# Substitutions in a minibinder against PcaQ

The target is the Pca operon transcriptional activator PcaQ from Caballeronia sordidicola.

Target sequence: MIGRIPEREQAVGFTFEPLYHESQLFVVKKNHPILNGETFSLHNITDYPFVITGFQESIRQDVERFLAAQGIPLFEPTVAINNPDLGRNLLSKSDAIWCTPLGVVEQDIVAGTLVELPIDTSYLRATIGMTTRADQPLEGLNLAFAETIRVITQNLADTF

Starting binder sequence: SNIPFNVSGLSPEQLMRAMVEVIRAFKAMGRNDLAEQARQRMLPVMSKAAREDPGLRASAERAIEALRRA

Modelled complex:
Amino acid sequence: MIGRIPEREQAVGFTFEPLYHESQLFVVKKNHPILNGETFSLHNITDYPFVITGFQESIRQDVERFLAAQGIPLFEPTVAINNPDLGRNLLSKSDAIWCTPLGVVEQDIVAGTLVELPIDTSYLRATIGMTTRADQPLEGLNLAFAETIRVITQNLADTF
Amino acid sequence: SNIPFNVSGLSPEQLMRAMVEVIRAFKAMGRNDLAEQARQRMLPVMSKAAREDPGLRASAERAIEALRRA
């Protein structure tokens, strides 16, 4: 969970340093009823419980805006989770649809236990980055933190 | 949308908590590889802070334990 910024991080004197993008997708269990239709319609997702991997409120809001742009206001029940094993459990025991980062479910898709829905989520990418004040050079622990994040994400720039 | 990690203006205690939350965020995103790299790089930093700054010792020791468990 990032710390709260009462005002926008792009206020005067702040810069945003992008580090990488995180892709999201919609998945369902193998043999989910939504897969039985002759033609997939995004509106059919409202017939089922909805699960979001949402470690931040902004991620849930992004999904809400994405669906609303497609004519689908967010619907109930909707559950936000941060534990991938809970998500897998919910899908195995229900007809829930799960919107989640690719990294969370990539192995499940390869194994065939989860199936990706044919939804274009190219506009539902999150850009992960850091904000810094231009007039305050980073020092001490703040610098160590920033350098740690830069180093561990530097190889992910190719995912842009 | 942008998901920012603010790295300026955090107190030492706030920053230590943010380091743990970064690990938890990477795990929630399915990036256990990044979470482990972050842990490996941040544990020595926290250990140094605990040794060298009496005002941070208790907070750093709690953060070290949280990092190991995260």
């Amino acid at each position: 969970m990032i710390g709260r910024i009462p005002e926008r991080e792009q206020a005067v004197g702040f810069t945003f340093e992008p580090l990488y993008h995180e892709s999201q997708l919609f998945v369902v269990k193998k043999n989910h009823p939504i897969l039985n239709g002759e033609t997939f319609s995004l509106h059919n997702i409202t017939d089922y419980p909805f699960v979001i991997t949402g470690f931040q409120e902004s991620i849930r809001q992004d999904v809400e805006r994405f669906l609303a742009a497609q004519g689908i206001p967010l619907f109930e029940p909707t559950v936000a989770i941060n534990n991938p094993d809970l998500g897998r459990n919910l899908l195995s025991k229900s007809d829930a649809i799960w919107c989640t980062p690719l990294g969370v479910v990539e192995q499940d898709i390869v194994a065939g236990t989860l199936v990706e829905l044919p939804i274009d989520t190219s506009y539902l990418r999150a850009t992960i980055g850091m904000t810094t004040r231009a007039d305050q050079p980073l020092e001490g622990l703040n610098l160590a933190f920033a350098e740690t994040i830069r180093v561990i994400t530097q190889n992910l720039a190719d995912t842009f | 949308s942008n998901i920012p990690f603010n790295v300026s203006g955090l107190s030492p205690e706030q920053l230590m908590r943010a380091m743990v939350e970064v690990i938890r965020a990477f795990k929630a995103m399915g990036r256990n590889d990044l979470a482990e790299q972050a842990r490996q790089r941040m544990l020595p930093v926290m250990s140094k802070a605990a040794r060298e700054d009496p005002g941070l010792r208790a907070s750093a020791e709690r953060a070290i334990e949280a990092l190991r468990r995260a």

Every structure and every effect on binding described here is a computational prediction, not a measurement.

## 1. Mutant p.Leu10Pro

Substituting proline for binder Leu10 reduces predicted binding relative to the starting design. Leu10 lies in a loop and only grazes target Asn142, yet the mutant cannot be placed reliably on the target. Proline restricts the backbone and lacks an amide hydrogen, so it may distort the loop.

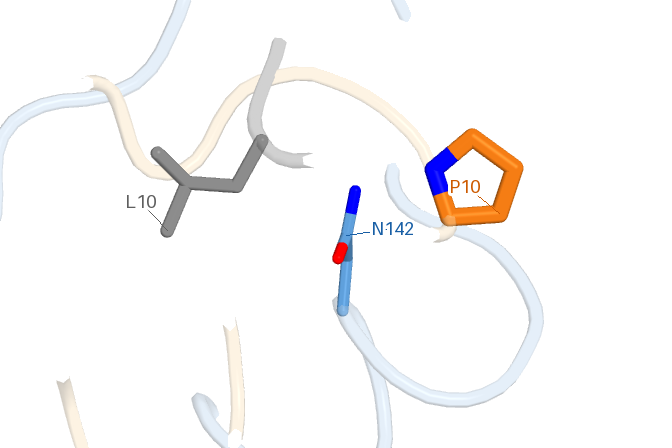
The p.Leu10Pro mutant is overlaid on the earlier pose near target Asn142, with the old side chain gray, the new one orange and the target blue. Throughout, dashed lines are the polar contacts of just the one model drawn; the text goes by what most predictions agree on, which may be fewer bonds.

## 2. Mutant p.Asn2Ile

With p.Asn2Ile, in the binder's strand, predicted binding is essentially unchanged. Isoleucine rests against target Phe16 as asparagine does, so its greater hydrophobicity finds no new partner. Elsewhere, binder Ala28 loses contact with target Phe55.

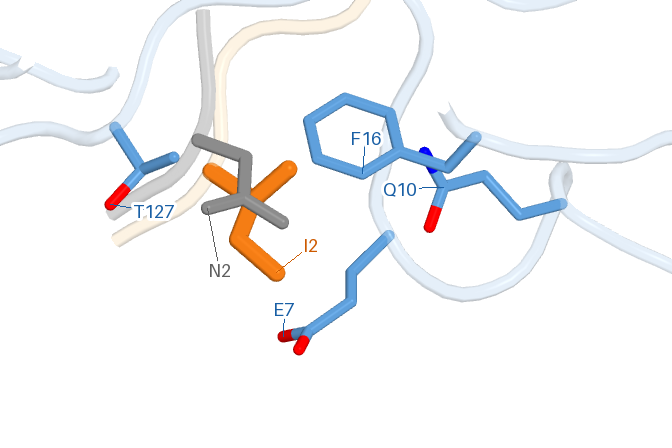
The p.Asn2Ile site is shown with target Glu7, Gln10, Phe16 and Thr127.

## 3. Mutant p.Glu21Phe with p.Phe26Tyr

Together, p.Glu21Phe and p.Phe26Tyr in the binder's first helix reduce predicted binding. Glu21 originally just brushes target Met1, while Phe26 lies against target Tyr20 and Ile152. The mutant has no dependable bound arrangement. Either a bulky ring at position 21 or a hydroxyl in a nonpolar contact at position 26 could be responsible.

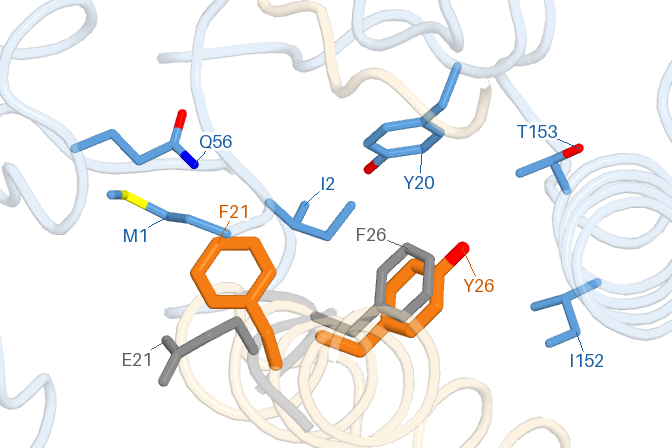
The substitutions p.Glu21Phe and p.Phe26Tyr appear with target residues including Met1, Tyr20 and Ile152.

## 4. Mutant p.Phe5Leu with p.Arg41Val

Predicted binding is reduced when p.Phe5Leu is combined with p.Arg41Val. Binder Phe5, in the strand, contacts target Ile2, Ile128 and Met130, and binder Arg41, in the second helix, lies along target Thr148 and Val151. Both replacements are smaller and may leave these surfaces poorly covered, but the mutant's placement is uncertain and the two effects cannot be separated here.

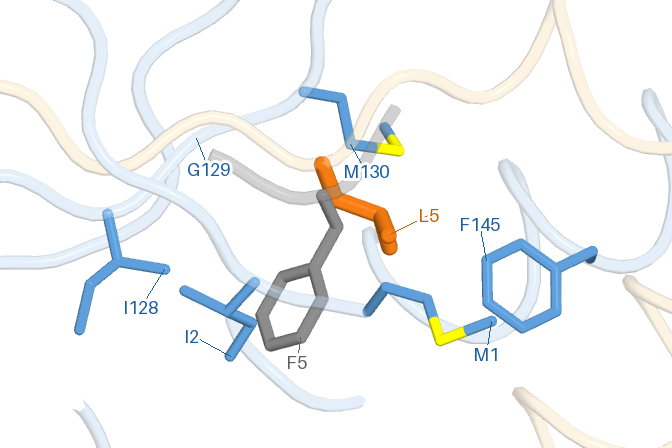
The p.Phe5Leu site is drawn among target residues including Ile2, Ile128 and Met130.

## 5. Mutant p.Val22Leu

The conservative substitution p.Val22Leu reduces predicted binding. From the binder's first helix, Val22 meets target Phe145 and Ile149, whereas leucine yields no trustworthy complex. Both side chains are hydrophobic, which suggests that leucine's extra length or different branching fits this spot poorly.

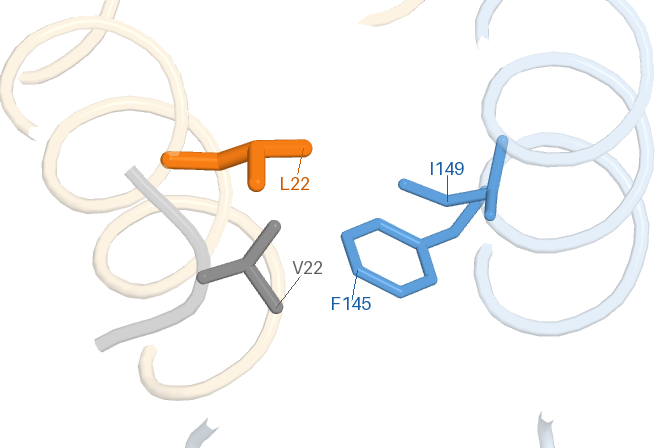
Target Phe145 and Ile149 are shown beside p.Val22Leu.

## 6. Mutant p.Asn2Lys

Lysine in place of binder Asn2 leaves predicted binding effectively unchanged. It keeps the contact with target Phe16 and reaches target Glu7, although without a salt bridge, and binder Met19 gains contact with target Thr148. These additions bring no clear benefit, and the starting design remains the best design so far.

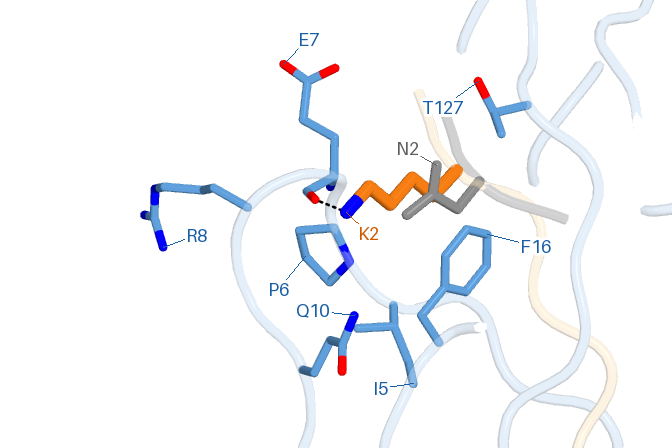
The p.Asn2Lys site appears with target residues including Glu7 and Phe16.

## 7. Mutant p.Pro4Ala

Predicted binding is improved by p.Pro4Ala in the binder's strand. Pro4 contacts target Phe16 and Thr131. Alanine keeps both, adds target Ile5 and Met130, and forms a backbone hydrogen bond with target Gly3. Further backbone bonds join binder Asn2 to target Ile5 and binder Asn6 to target Met1, while binder Ile3 and Val22 lose target Ala126 and Ile149, respectively.

Removing proline frees a backbone amide to donate a hydrogen bond. This probably lets the strand, already paired with target Thr127, Gly129 and Thr131, pair with the target's N-terminal strand too. The mutant becomes the best design so far.

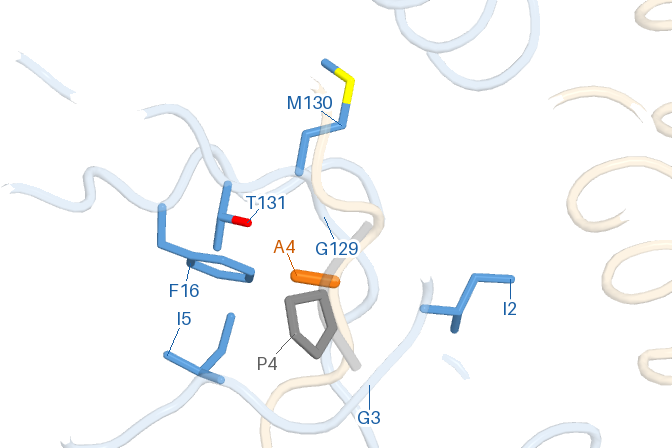
The p.Pro4Ala site is shown with target residues including Gly3, Ile5, Phe16, Met130 and Thr131.

## 8. Mutant p.Phe26Leu

Added to the Ala4 design, p.Phe26Leu leaves predicted binding about the same. Binder Phe26 touches target Tyr20, Ile152 and Thr153, of which leucine retains only Ile152. Other contacts shift: binder Phe5, for example, gains target Phe145 as binder Val22 loses it. Such repacking may compensate for the missing ring.

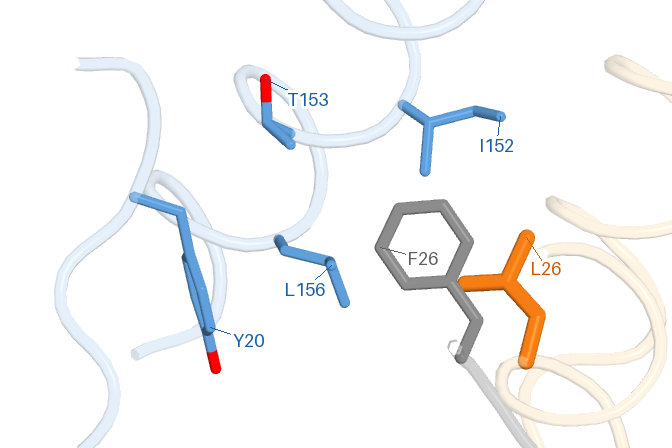
Target Tyr20, Ile152, Thr153 and Leu156 are drawn around p.Phe26Leu.

## 9. Mutant p.Val7Ile

Predicted binding is practically unchanged by p.Val7Ile, in the loop after the binder's strand. Isoleucine preserves valine's hydrogen bonds to target Thr131 and Asn142 and its contacts with target Thr132, Leu138, Phe145 and Ala146, losing Met130. This largely hydrophobic patch seems to accept the extra carbon without rewarding it.

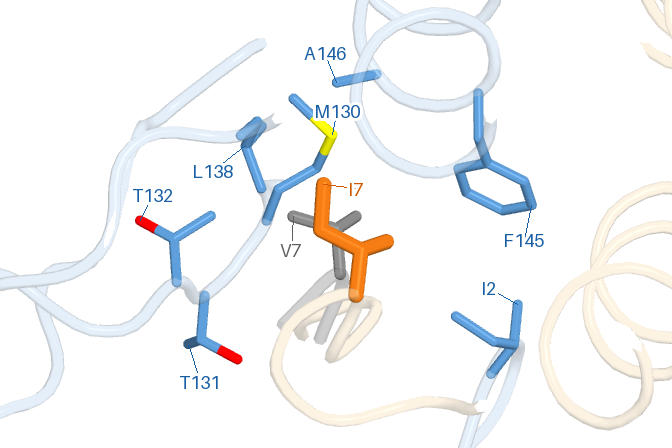
The p.Val7Ile site appears with target residues including Met130, Leu138, Phe145 and Ala146.

## 10. Mutant p.Val7Met

Methionine in place of binder Val7 makes no appreciable difference to predicted binding. The flexible side chain trades target Phe145 for Ile149, and the hydrogen bonds made by its backbone persist. Nonpolar character may matter more here than exact shape, and Val7 is retained.

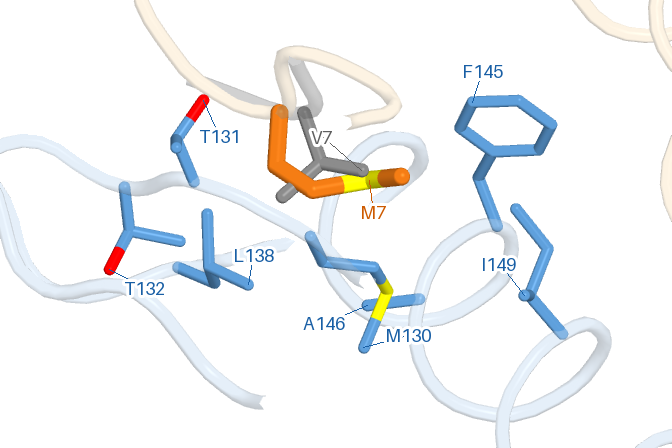
The p.Val7Met site is drawn with target residues including Met130, Leu138, Phe145 and Ile149.

## 11. Mutant p.Asn2Ala

Trimming binder Asn2 to alanine leaves predicted binding essentially unchanged. Alanine still touches target Ile5 and Phe16 and keeps the backbone bond to Ile5. Since isoleucine and lysine are likewise neutral in the starting design, this side chain appears to contribute little that is specific.

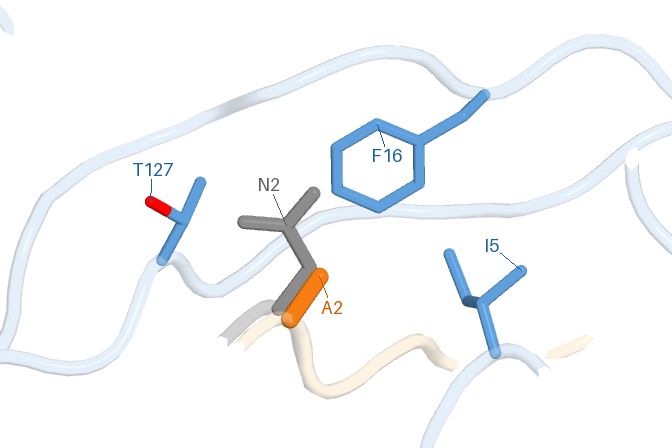
Target Ile5, Phe16 and Thr127 are shown with p.Asn2Ala.

## 12. Mutant p.Phe5Asp

With p.Phe5Asp, predicted binding is greatly reduced. In the best design so far, binder Phe5 sits against target Ile2 and Ile149, and its backbone bonds to target Gly129 and Thr131. No reliable complex emerges with aspartate. Losing the ring and burying a charge among hydrophobic residues is the likely cost.

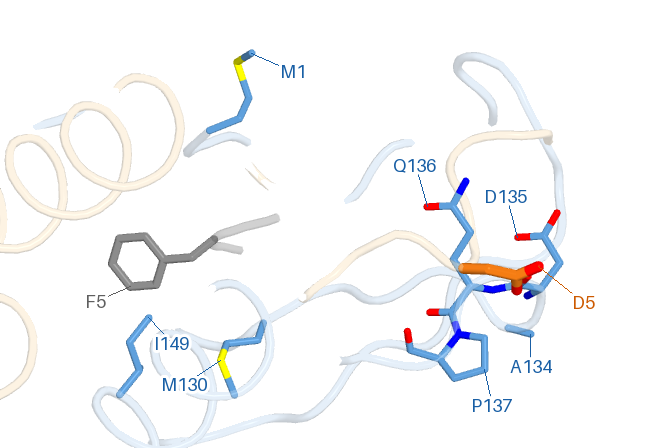
The p.Phe5Asp mutant is overlaid on the earlier pose, with target residues including Met1, Met130 and Ile149.

## 13. Mutant p.Ser8Gly

The loop substitution p.Ser8Gly improves predicted binding. Binder Ser8 contacts target Thr132 and Arg133 and hydrogen bonds to the latter's backbone, whereas glycine only skims the surface. Elsewhere, binder Phe5 regains target Ile128, and binder Arg31 forms a salt bridge with target Glu22. Target Asn142 now bonds to the backbone of binder Leu10 instead of Val7, and binder Leu15 and Met29 lose some contact.

Glycine's own contacts do not explain the gain, but its backbone freedom may let neighboring segments settle more favorably. The best design so far now carries Ala4 and Gly8.

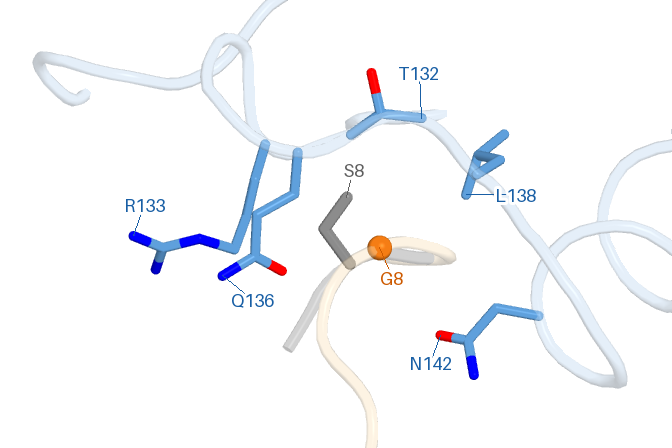
The p.Ser8Gly site appears with target Thr132, Arg133, Gln136, Leu138 and Asn142.

## 14. Mutant p.Phe5Leu

As a single substitution in the best design so far, p.Phe5Leu reduces predicted binding. Leucine keeps the backbone bonds and the contact with target Ile2, but exchanges target Ile128 and Ile149 for Met1 and Phe145. Losses elsewhere include the salt bridge from binder Arg31 to target Glu22. The penalty is milder than with aspartate, suggesting that hydrophobicity helps but that the ring's size and shape also matter.

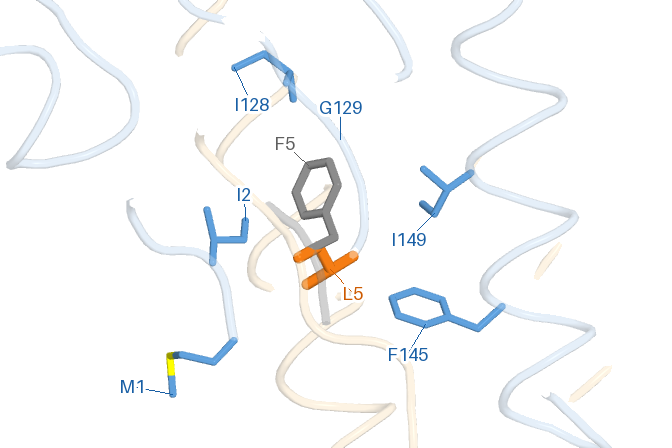
The p.Phe5Leu site is shown with target residues including Met1, Ile2, Ile128, Phe145 and Ile149.

## 15. Mutant p.Ala49Thr

Predicted binding is reduced by p.Ala49Thr in the binder's second helix. Alanine rests on target Leu141, whereas threonine makes only marginal contact. A polar, beta-branched residue may suit both the helix and this nonpolar partner less well, and Ala49 stays.

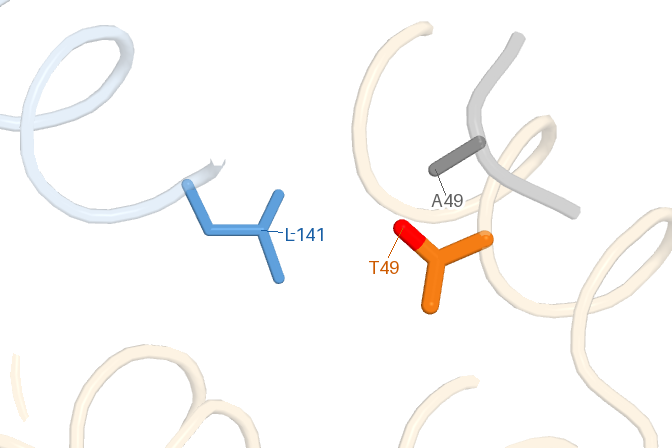
Target Leu141 is drawn beside p.Ala49Thr.

## 16. Mutant p.Ala28Met with p.Asp33Arg

Combining p.Ala28Met with p.Asp33Arg improves predicted binding. In the binder's first helix, methionine keeps alanine's contact with target Phe55 and extends to target Asn82. Position 33, in the second helix, has no persistent target contact as either aspartate or arginine. Methionine's reach is a plausible explanation, but the charge reversal could act indirectly, and neither is tested alone. Both are carried forward.

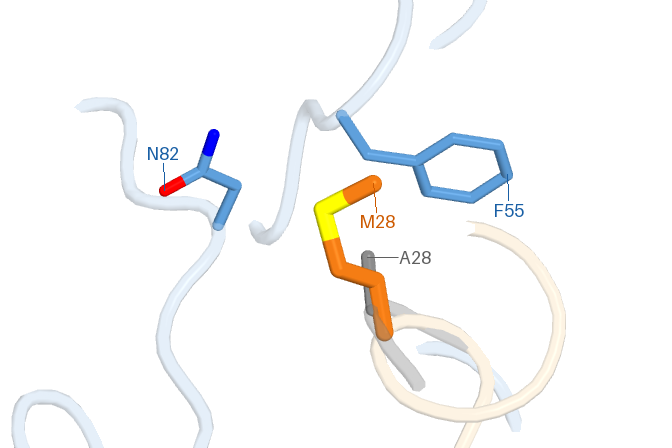
The p.Ala28Met site is shown with target Phe55 and Asn82.

## The final design and what PcaQ favors

The best design overall carries p.Pro4Ala, p.Ser8Gly, p.Ala28Met and p.Asp33Arg. Its predicted binding is greatly improved over the start, and its interface is modelled with confidence.

Final binder sequence: SNIAFNVGGLSPEQLMRAMVEVIRAFKMMGRNRLAEQARQRMLPVMSKAAREDPGLRASAERAIEALRRA

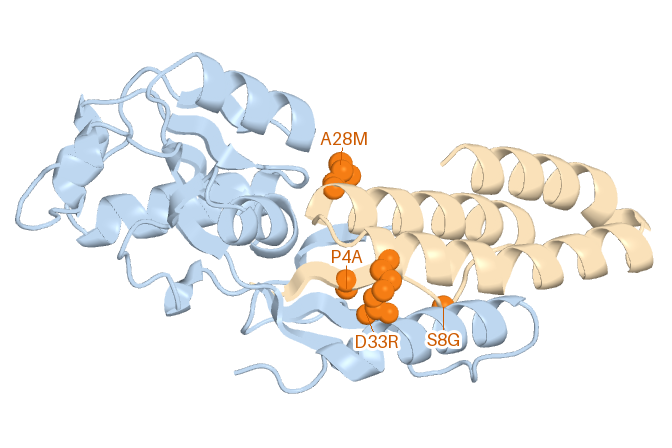
The whole final complex shows the target in pale blue, the binder in pale orange and side chains that differ from the start as orange spheres.

The predictions favor a binder whose first seven residues pair through their backbone with two target segments, Met1 to Ile5 and Thr127 to Thr131. They prefer alanine to proline at binder position 4, phenylalanine at 5 and glycine at 8. Position 2 tolerates varied side chains, and position 7 accepts valine, isoleucine or methionine.

The binder's helices cover a largely hydrophobic target surface formed by Leu141, Phe145, Thr148 and Ile152. Here the predictions favor compact nonpolar residues at binder positions 22 and 49, and either phenylalanine or leucine at 26. They also favor binder Met28 against target Phe55, at least together with binder Arg33, and the salt bridge from binder Arg31 to target Glu22 may help. They argue most strongly against aspartate at position 5, and also against leucine at 5 or 22, proline at 10, threonine at 49, and Phe21 combined with Tyr26.